Biochemist: What surface of the target does this nanobody cover?

Structural biologist: It lies across a group of strands on YALI0D11125p, a Yarrowia protein, and also holds the target's N-terminal tail. The structures and outcomes here are all computed, with no measured affinities behind them.

Biochemist: Here are the sequences, each numbered sequentially rather than by an antibody scheme.

Target: MSFPTTPRINSGLLGDFYGKTVRIIGKVESQDGEIVNLDANGPVKVKSDGSDYVVGHFYEVVGKVEGSDQIVGLTATDFGENINPEQVKKLVGYCQKFPSVFGEA

Starting nanobody: QVQLQESGGGLVQAGDSLRLSCTTSGSSISKLRMGWFRQAPGEEREFGASIDGFGSTDYADSVKGRFTISRDNAKNTVYLQMNSLKAEDTAVYYCAAEDFQVYGPGESTVYWGQGTQVTVSS

Backbone model:
Amino acid sequence: MSFPTTPRINSGLLGDFYGKTVRIIGKVESQDGEIVNLDANGPVKVKSDGSDYVVGHFYEVVGKVEGSDQIVGLTATDFGENINPEQVKKLVGYCQKFPSVFGEA
Amino acid sequence: QVQLQESGGGLVQAGDSLRLSCTTSGSSISKLRMGWFRQAPGEEREFGASIDGFGSTDYADSVKGRFTISRDNAKNTVYLQMNSLKAEDTAVYYCAAEDFQVYGPGESTVYWGQGTQVTVSS
């Protein structure tokens, strides 16, 4: 019926998905040239797909895992600085085992 | 608006090969996941094969080893090479495109072609 699911993962799962296309939601901490440093319950380096990333904004990045800490970005969606709990529920599905993007303490 | 047009369908005999093409307009396939689905008479549409913007492919078990998906970004075209065709491969074949950046996080839109008939006679 539909395309195979593109899994949503965080930093801790990158090693399990080497060579696979994944979705990662996280907050942009910095950008150094073409490398974007994303916090997705841990560090993720995103090799830019040509998108402009804004530090402090949350993004969902679709990309290919190239290493234990890096993905090559295909596309990215900017959610801005203010993500509300309902939008997070839609993104990650609270029934799933993905760690919280917001880092609840 | 992404538009998809399939071609290359027809009537063939079991054991034959056939190559389908899907020409895409309205967006570059370099950022899309492209795929082929098929619908046999009286059945639901089923996944056949896909290829993403990085060239990574997936296949349904029923077609693995016989079908090969490929893409030519310069021609904005995706292909399905179908070898060793069987009567059970008879179906309407649909090209599809998944755009990951359509609306909202975690959402994507799938665009569909109109389909091309493949009929494999025994």
């Amino acid at each position: 019926m539909s395309f195979p699911t593109t899994p949503r993962i965080n930093s801790g799962l990158l090693g399990d998905f080497y060579g696979k296309t994944v979705r990662i939601i996280g907050k942009v901490e910095s950008q150094d040239g073409e490398i974007v440093n994303l916090d997705a319950n841990g560090p993720v380096k995103v090799k830019s797909d040509g998108s402009d990333y804004v530090v402090g904004h949350f993004y969902e990045v679709v990309g290919k895992v190239e290493g234990s800490d890096q993905i090559v970005g295909l596309t990215a969606t900017d959610f801005g600085e203010n993500i509300n709990p309902e939008q997070v529920k839609k993104l990650v599905g609270y029934c799933q085992k993905f760690p919280s993007v917001f880092g609840e303490a | 608006q992404v538009q998809l047009q399939e071609s290359g369908g027809g009537l063939v005999q079991a054991g034959d090969s056939l190559r389908l093409s899907c020409t895409t307009s309205g967006s570059s396939i370099s950022k899309l996941r492209m795929g082929w689905f098929r619908q046999a008479p009286g059945e639901e549409r089923e996944f056949g094969a896909s290829i993403d913007g990085f060239g990574s492919t997936d296949y349904a078990d029923s077609v693995k080893g016989r079908f090969t998906i490929s893409r030519d970004n310069a021609k904005n075209t995706v292909y399905l090479q179908m070898n060793s065709l069987k009567a059970e491969d008879t179906a309407v074949y649909y090209c599809a495109a998944e755009d990951f950046q359509v609306y909202g996080p975690g959402e994507s839109t799938v665009y569909w072609g109109q389909g091309t008939q493949v009929t494999v006679s025994s």

What happens with G35→S in CDR1 and E98→M in CDR3?

Structural biologist: This mutant is expected to reduce affinity sharply, so the starting design remains the baseline, meaning the best design so far. Binder E98 rests against F3 of the target's tail, and binder G35 grazes the same ring. The mutant has no reliable pose. Crowding around that ring is plausible, but I can't assign it to either edit.

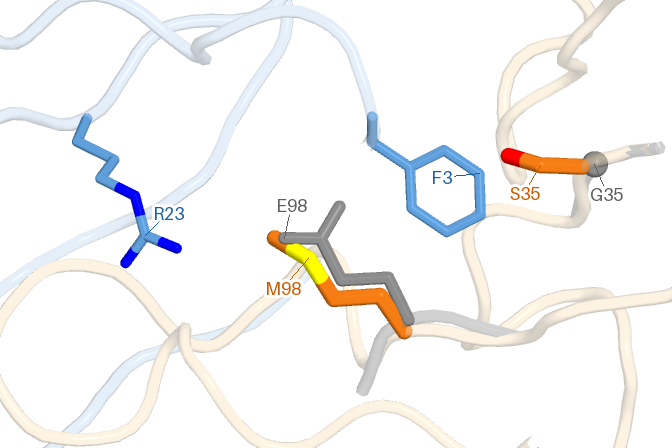
E98→M and G35→S overlaid on the earlier pose near target F3 and R23, with old side chains gray, new ones orange and target residues blue. These views use one predicted model apiece and draw its polar contacts as dashes; the text goes by what most predictions agree on, which may be fewer bonds.

Biochemist: What about S30→Y and M34→L in CDR1, with D52→Q in CDR2?

Structural biologist: They are expected to hurt. Binder S30 and M34 only brush target L74 and F3, respectively, whereas binder D52 hydrogen-bonds to target T21. The longer glutamine may misplace that bond, though the new complex is too uncertain to tell.

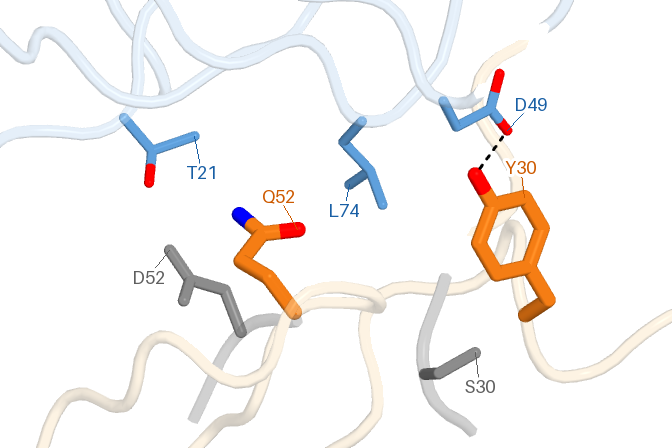
D52→Q and S30→Y with target T21, D49 and L74.

Biochemist: And K31→R in CDR1 with G106→K in CDR3?

Structural biologist: Predicted affinity is essentially unchanged, so the baseline stays. Binder K31 hydrogen-bonds to the backbone of target L74; arginine instead lies against that leucine and forms a salt bridge with target D49. Binder position 106 loses its backbone hydrogen bonds to target R8 and E60, while neighbouring E107 gains a salt bridge to target R8 and a backbone bond to target R23. The gains and losses may cancel.

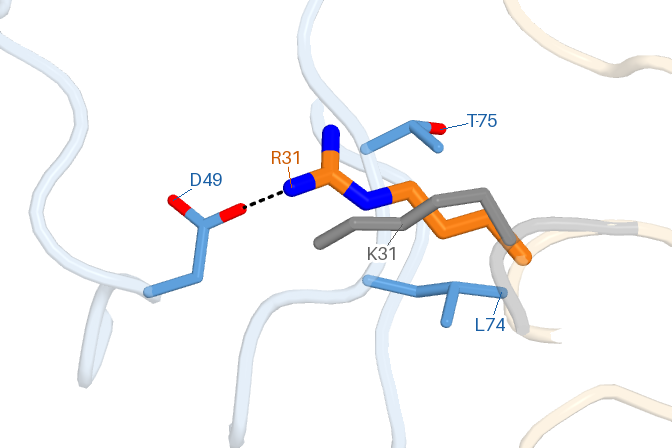
K31→R with target D49, L74 and T75.

Biochemist: How do D52→G and G53→N in CDR2 fare alongside E107→D in CDR3?

Structural biologist: They are expected to hurt badly. Glycine removes the side chain that bonds to target T21, and asparagine adds bulk where binder G53 skims target L74. Binder E107 has only slight contact with target R8 and R23. That makes CDR2 my suspect, but there is no dependable pose to check.

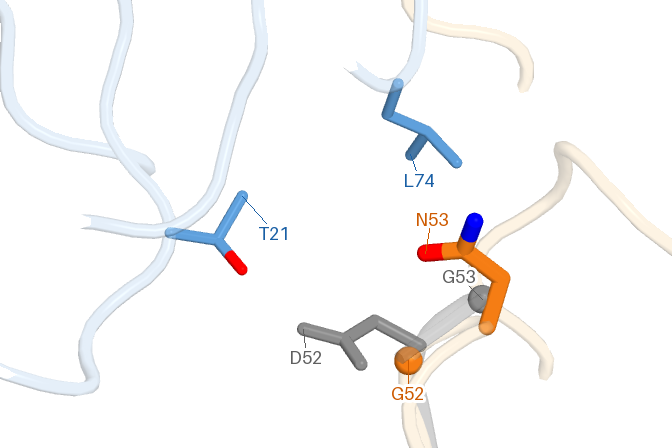
G53→N and D52→G overlaid on the earlier pose, with target T21 and L74.

Biochemist: Suppose the edits are D58→E in CDR2, plus F100→P and Y103→R in CDR3.

Structural biologist: That combination is expected to enhance affinity and becomes the baseline. Binder F100 lies against target R23 and V62; proline keeps the valine contact and makes a backbone hydrogen bond to the arginine, perhaps by restraining the loop in a suitable shape. Binder position 58 stays against target P4, and 103 goes from no lasting contact to grazing target F79. The gain comes despite lost hydrogen bonds from binder R33 to target T6 and from binder G106 to target R8.

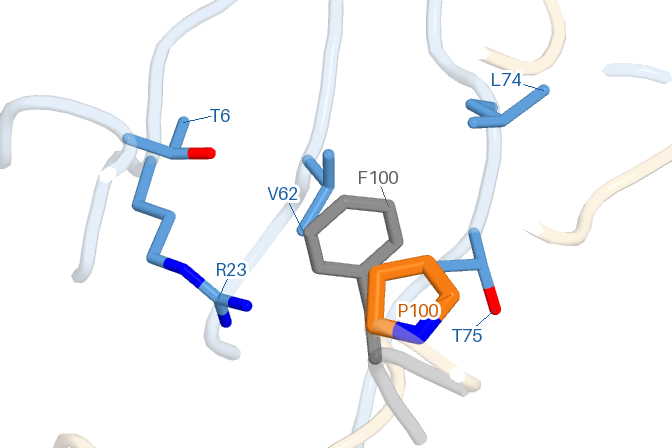
F100→P with target T6, R23, V62, L74 and T75.

Biochemist: What do S56→N in CDR2 and S108→A in CDR3 do?

Structural biologist: The pair is expected to help, and both edits carry forward. Binder S56 has no stable partner, but asparagine hydrogen-bonds to target T21 and the backbone of target G19. Its longer side chain, ending in an amide, probably bridges a gap that serine cannot. Binder position 108 merely gives up a faint contact with target R23, although its contribution isn't separated out.

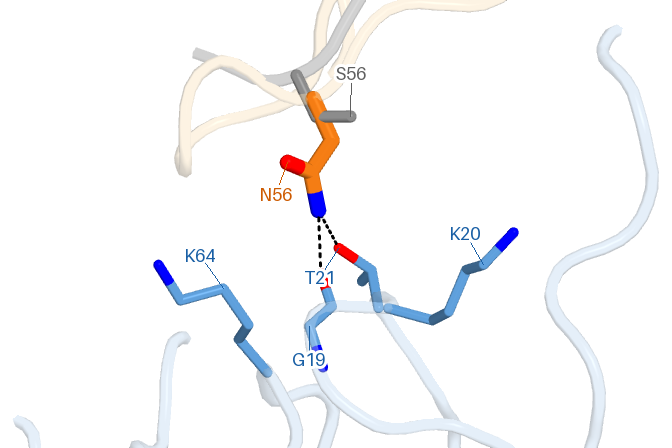
S56→N with target G19, K20, T21 and K64.

Biochemist: How about S50→I in CDR2 and V102→L in CDR3?

Structural biologist: They are expected to reduce affinity greatly. Binder S50 sits against target F3, and isoleucine reaches target P4 too. Binder V102 lightly touches target R23, E60, T77 and F79, while leucine settles against that arginine and makes a backbone hydrogen bond to the threonine. These look like gains, so the contacts don't explain the result.

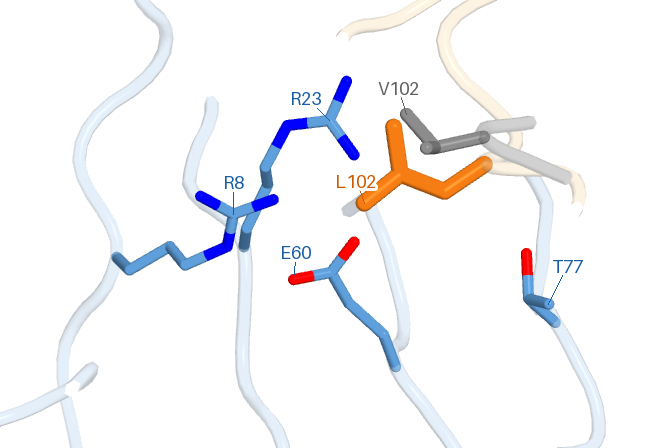
V102→L with target R8, R23, E60 and T77.

Biochemist: What if E58→D and P100→F restore those two starting residues?

Structural biologist: Going back is expected to hurt. Either acid at binder position 58 meets target P4. Phenylalanine contacts target R23 and V62 but lacks the backbone bond seen with proline, and binder K31 loses its packing against target L74. Since binder R103 stays, the reverted pair evidently matters, and the contacts point more toward position 100.

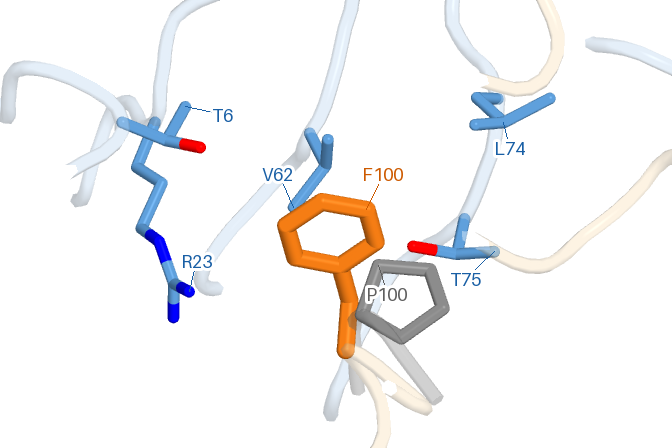
P100→F with target T6, R23, V62, L74 and T75.

Biochemist: And two tyrosines, G35→Y in CDR1 and F54→Y in CDR2?

Structural biologist: They are expected to hurt severely, and the mutant cannot be placed with confidence. Binder F54 nestles among target T21, G63, K64, V72 and L74, where an added hydroxyl might lack room or a partner. Alternatively, a large ring at binder position 35 could collide with target F3.

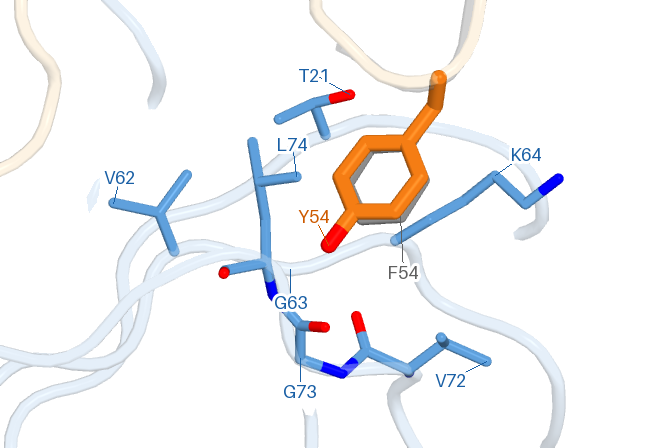
F54→Y overlaid on the earlier pose, with target residues including T21, G63, K64, V72 and L74.

Biochemist: What comes of R33→P in CDR1 with G55→D in CDR2?

Structural biologist: This mutant is expected to reduce affinity steeply. Binder R33 lies along target F3 and hydrogen-bonds to the backbone of target P4, and proline has neither that reach nor a hydrogen-bond donor. Binder G55 has no regular partner, though replacing it could strain the loop. Both explanations are inferences, since the new pose is unresolved.

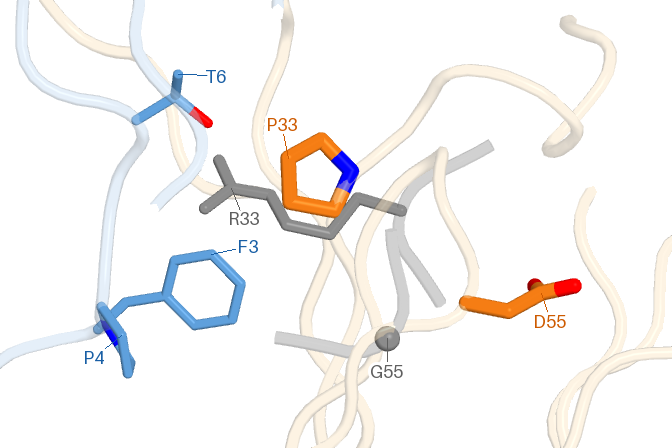
R33→P and G55→D with target F3, P4 and T6.

Biochemist: Consider D52→Y and E58→K in CDR2, with A97→N in CDR3.

Structural biologist: Together they are expected to hurt a great deal, leaving no trustworthy pose. Tyrosine replaces the compact partner of target T21, lysine reverses the charge beside target P4, and asparagine enlarges a residue that just reaches target F3. Any of these could be responsible.

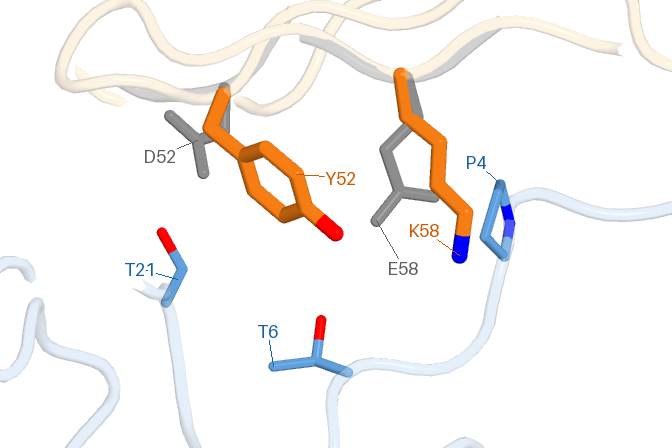
D52→Y and E58→K overlaid on the earlier pose, with target P4, T6 and T21.

Biochemist: What about G35→S in CDR1, with A97→K and P100→L in CDR3?

Structural biologist: These edits are expected to reduce affinity markedly. Binder G35 and A97 both border target F3, so larger residues may crowd it. Leucine also removes proline's restraint where CDR3 meets target R23 and V62. The model is too unsure of the mutant's position to show new contacts.

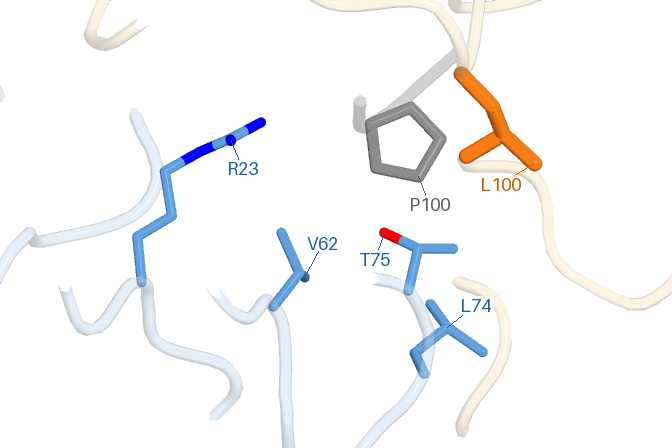
P100→L overlaid on the earlier pose, with target R23, V62, L74 and T75.

Biochemist: And G53→A in CDR2 with G104→R in CDR3?

Structural biologist: This pair is expected to enhance affinity, making it the new baseline. Where binder G53 only skims target L74, alanine's methyl group packs against it, a suitable match for leucine. Binder position 104 has no persistent contact before or after. Alanine offers the visible explanation, but an indirect effect of arginine remains possible.

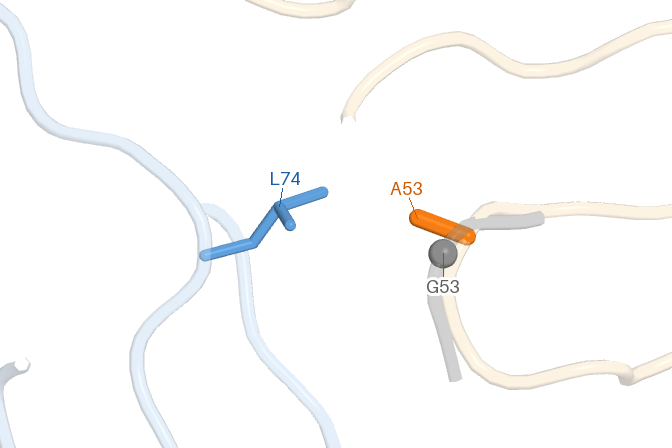
G53→A with target L74.

Biochemist: How does the mutant with N56→T in CDR2 and P105→W in CDR3 compare?

Structural biologist: It is expected to hurt. The shorter threonine loses asparagine's hydrogen bonds to target G19 and T21, and only brushes the glycine. Binder P105 rests on target L91 in a helix, whereas tryptophan finds no lasting contact despite its size. Binder F54 also loses its packing against target T21.

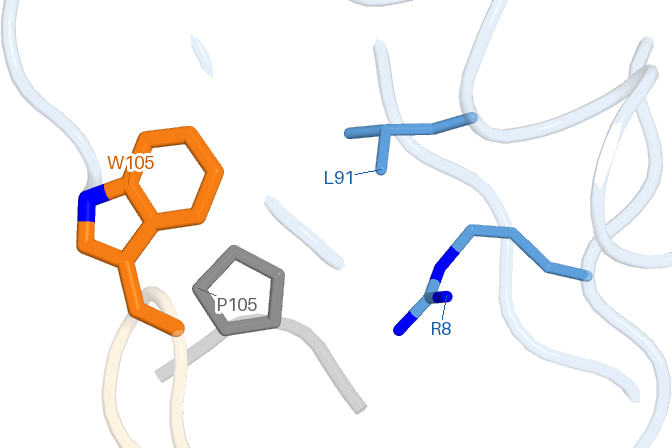
P105→W with target R8 and L91.

Biochemist: What about two acids, G35→E in CDR1 and S50→D in CDR2?

Structural biologist: They are expected to reduce affinity drastically. Binder G35 lightly touches target F3, and binder S50 sits against it. Burying charges beside that nonpolar ring would probably be costly, although no credible pose emerges to confirm it.

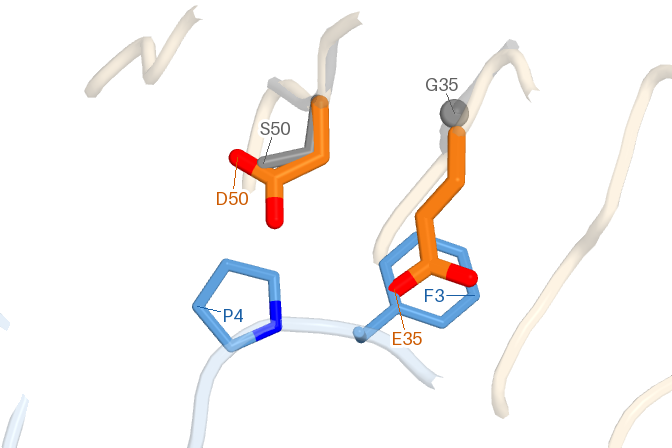
S50→D and G35→E overlaid on the earlier pose, with target F3 and P4.

Biochemist: And D52→Q in CDR2, this time with G106→R in CDR3?

Structural biologist: That is expected to hurt heavily, and the mutant's placement is uncertain. Binder G106 has no consistent contact in this baseline, while binder D52 still bonds to target T21. Every mutant replacing that aspartate, whether with glutamine, glycine or tyrosine, fares poorly. This suggests that the short acid matters, though it is never changed alone.

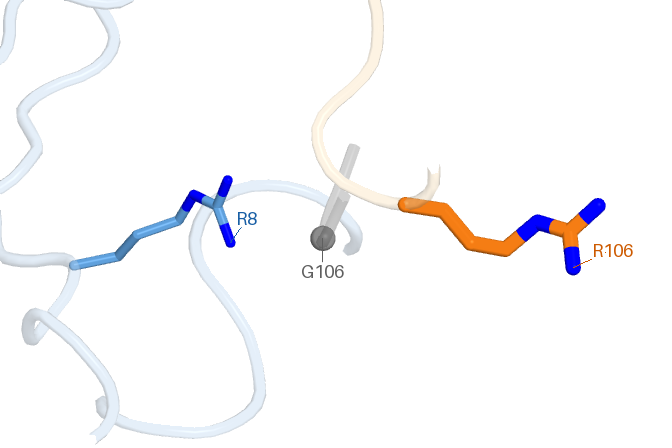
G106→R overlaid on the earlier pose, with target R8.

Biochemist: What follows from S50→A in CDR2 and G106→E in CDR3?

Structural biologist: The two are expected to reduce affinity. Alanine contacts target F3 as serine does, and binder position 106 remains without a stable partner, so the contacts leave the decline unexplained.

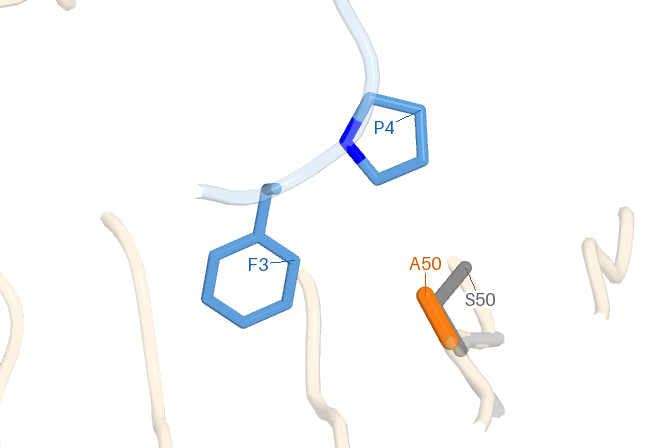
S50→A with target F3 and P4.

Biochemist: How about A53→G and F54→R, both in CDR2?

Structural biologist: They are expected to hurt greatly. Glycine removes the methyl against target L74, and arginine puts a flexible, charged chain where phenylalanine fills the patch around target G63, V72 and L74. The nearby target K64 might repel it as well, but no firm pose shows where it goes.

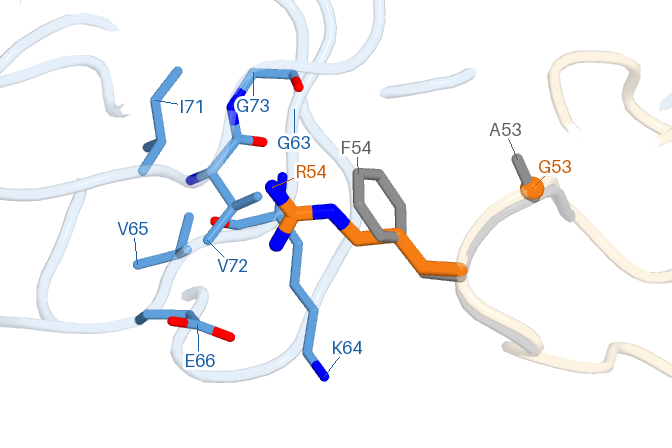
F54→R and A53→G overlaid on the earlier pose, with target residues including G63, K64, E66 and V72.

Biochemist: And N56→D and E58→D in CDR2, with Q101→I in CDR3?

Structural biologist: This set is expected to reduce affinity strongly. Binder D56 gains a salt bridge with target K64 but loses the bonds to target G19 and T21, perhaps because aspartate lacks asparagine's donor group. Isoleucine keeps glutamine's packing against target T75 but loses its hydrogen bond to the backbone of target A76. Binder position 58 stays on target P4, while binder F54 slips away from target T21. The salt bridge apparently cannot compensate.

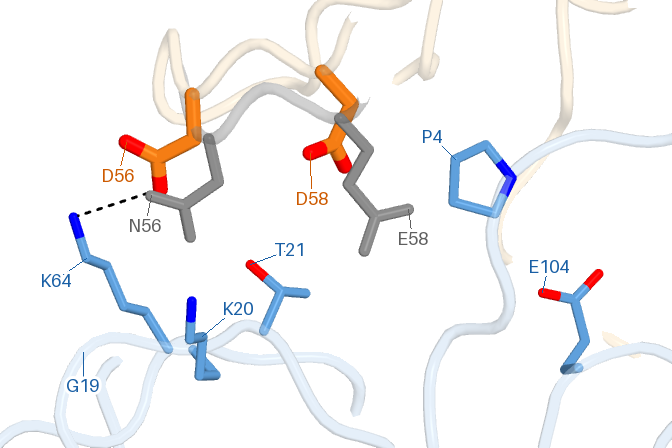
N56→D and E58→D with target residues including P4, G19, T21 and K64.

Biochemist: Which design comes out best overall?

Structural biologist: The one carrying G53→A, S56→N, D58→E, F100→P, Y103→R, G104→R and S108→A. Together these edits are expected to enhance affinity greatly over the start, with moderate confidence in the modelled interface.

Its sequence is: QVQLQESGGGLVQAGDSLRLSCTTSGSSISKLRMGWFRQAPGEEREFGASIDAFGNTEYADSVKGRFTISRDNAKNTVYLQMNSLKAEDTAVYYCAAEDPQVRRPGEATVYWGQGTQVTVSS

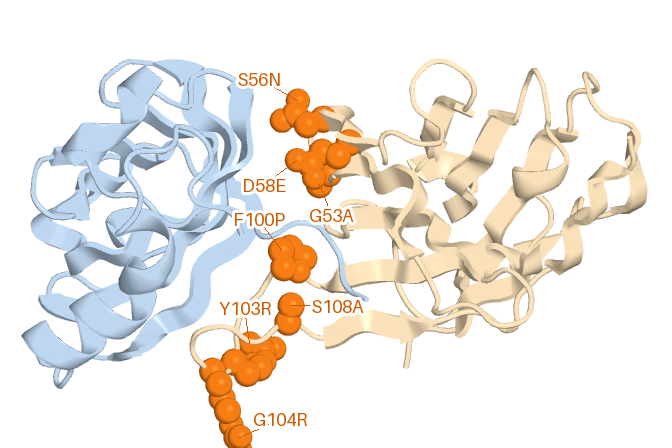
The whole final complex, with the target pale blue, the binder pale orange and side chains that differ from the start as orange spheres.

Biochemist: So what does this target want from a binder?

Structural biologist: The predictions favor a close fit around the target's tail. Binder R33, F37, S50, A96, E98 and V110 surround target F3, while binder F47 and E58 meet target P4 and the long arginine at 33 bonds to its backbone. Glycine at binder position 35 and serine at 50 appear to suit this pocket.

On the strands, they favor a small nonpolar residue at binder position 53 against target L74, and phenylalanine at 54 in the adjoining patch. Binder D52 and N56 supply a short acid and an amide for target T21, with the amide also reaching target G19, and binder K31 pairs with target D49. In CDR3, proline at 100 meets target R23 and V62, glutamine at 101 bonds to target A76, the backbone of V102 bonds to target T77, and proline at 105 rests on target L91.

The predictions disfavor added bulk or charge at binder positions 35 and 50, replacing binder R33, D52 or F54, and giving up the amides at 56 and 101. Because the edits come in groups, each of these preferences is an inference from shared outcomes.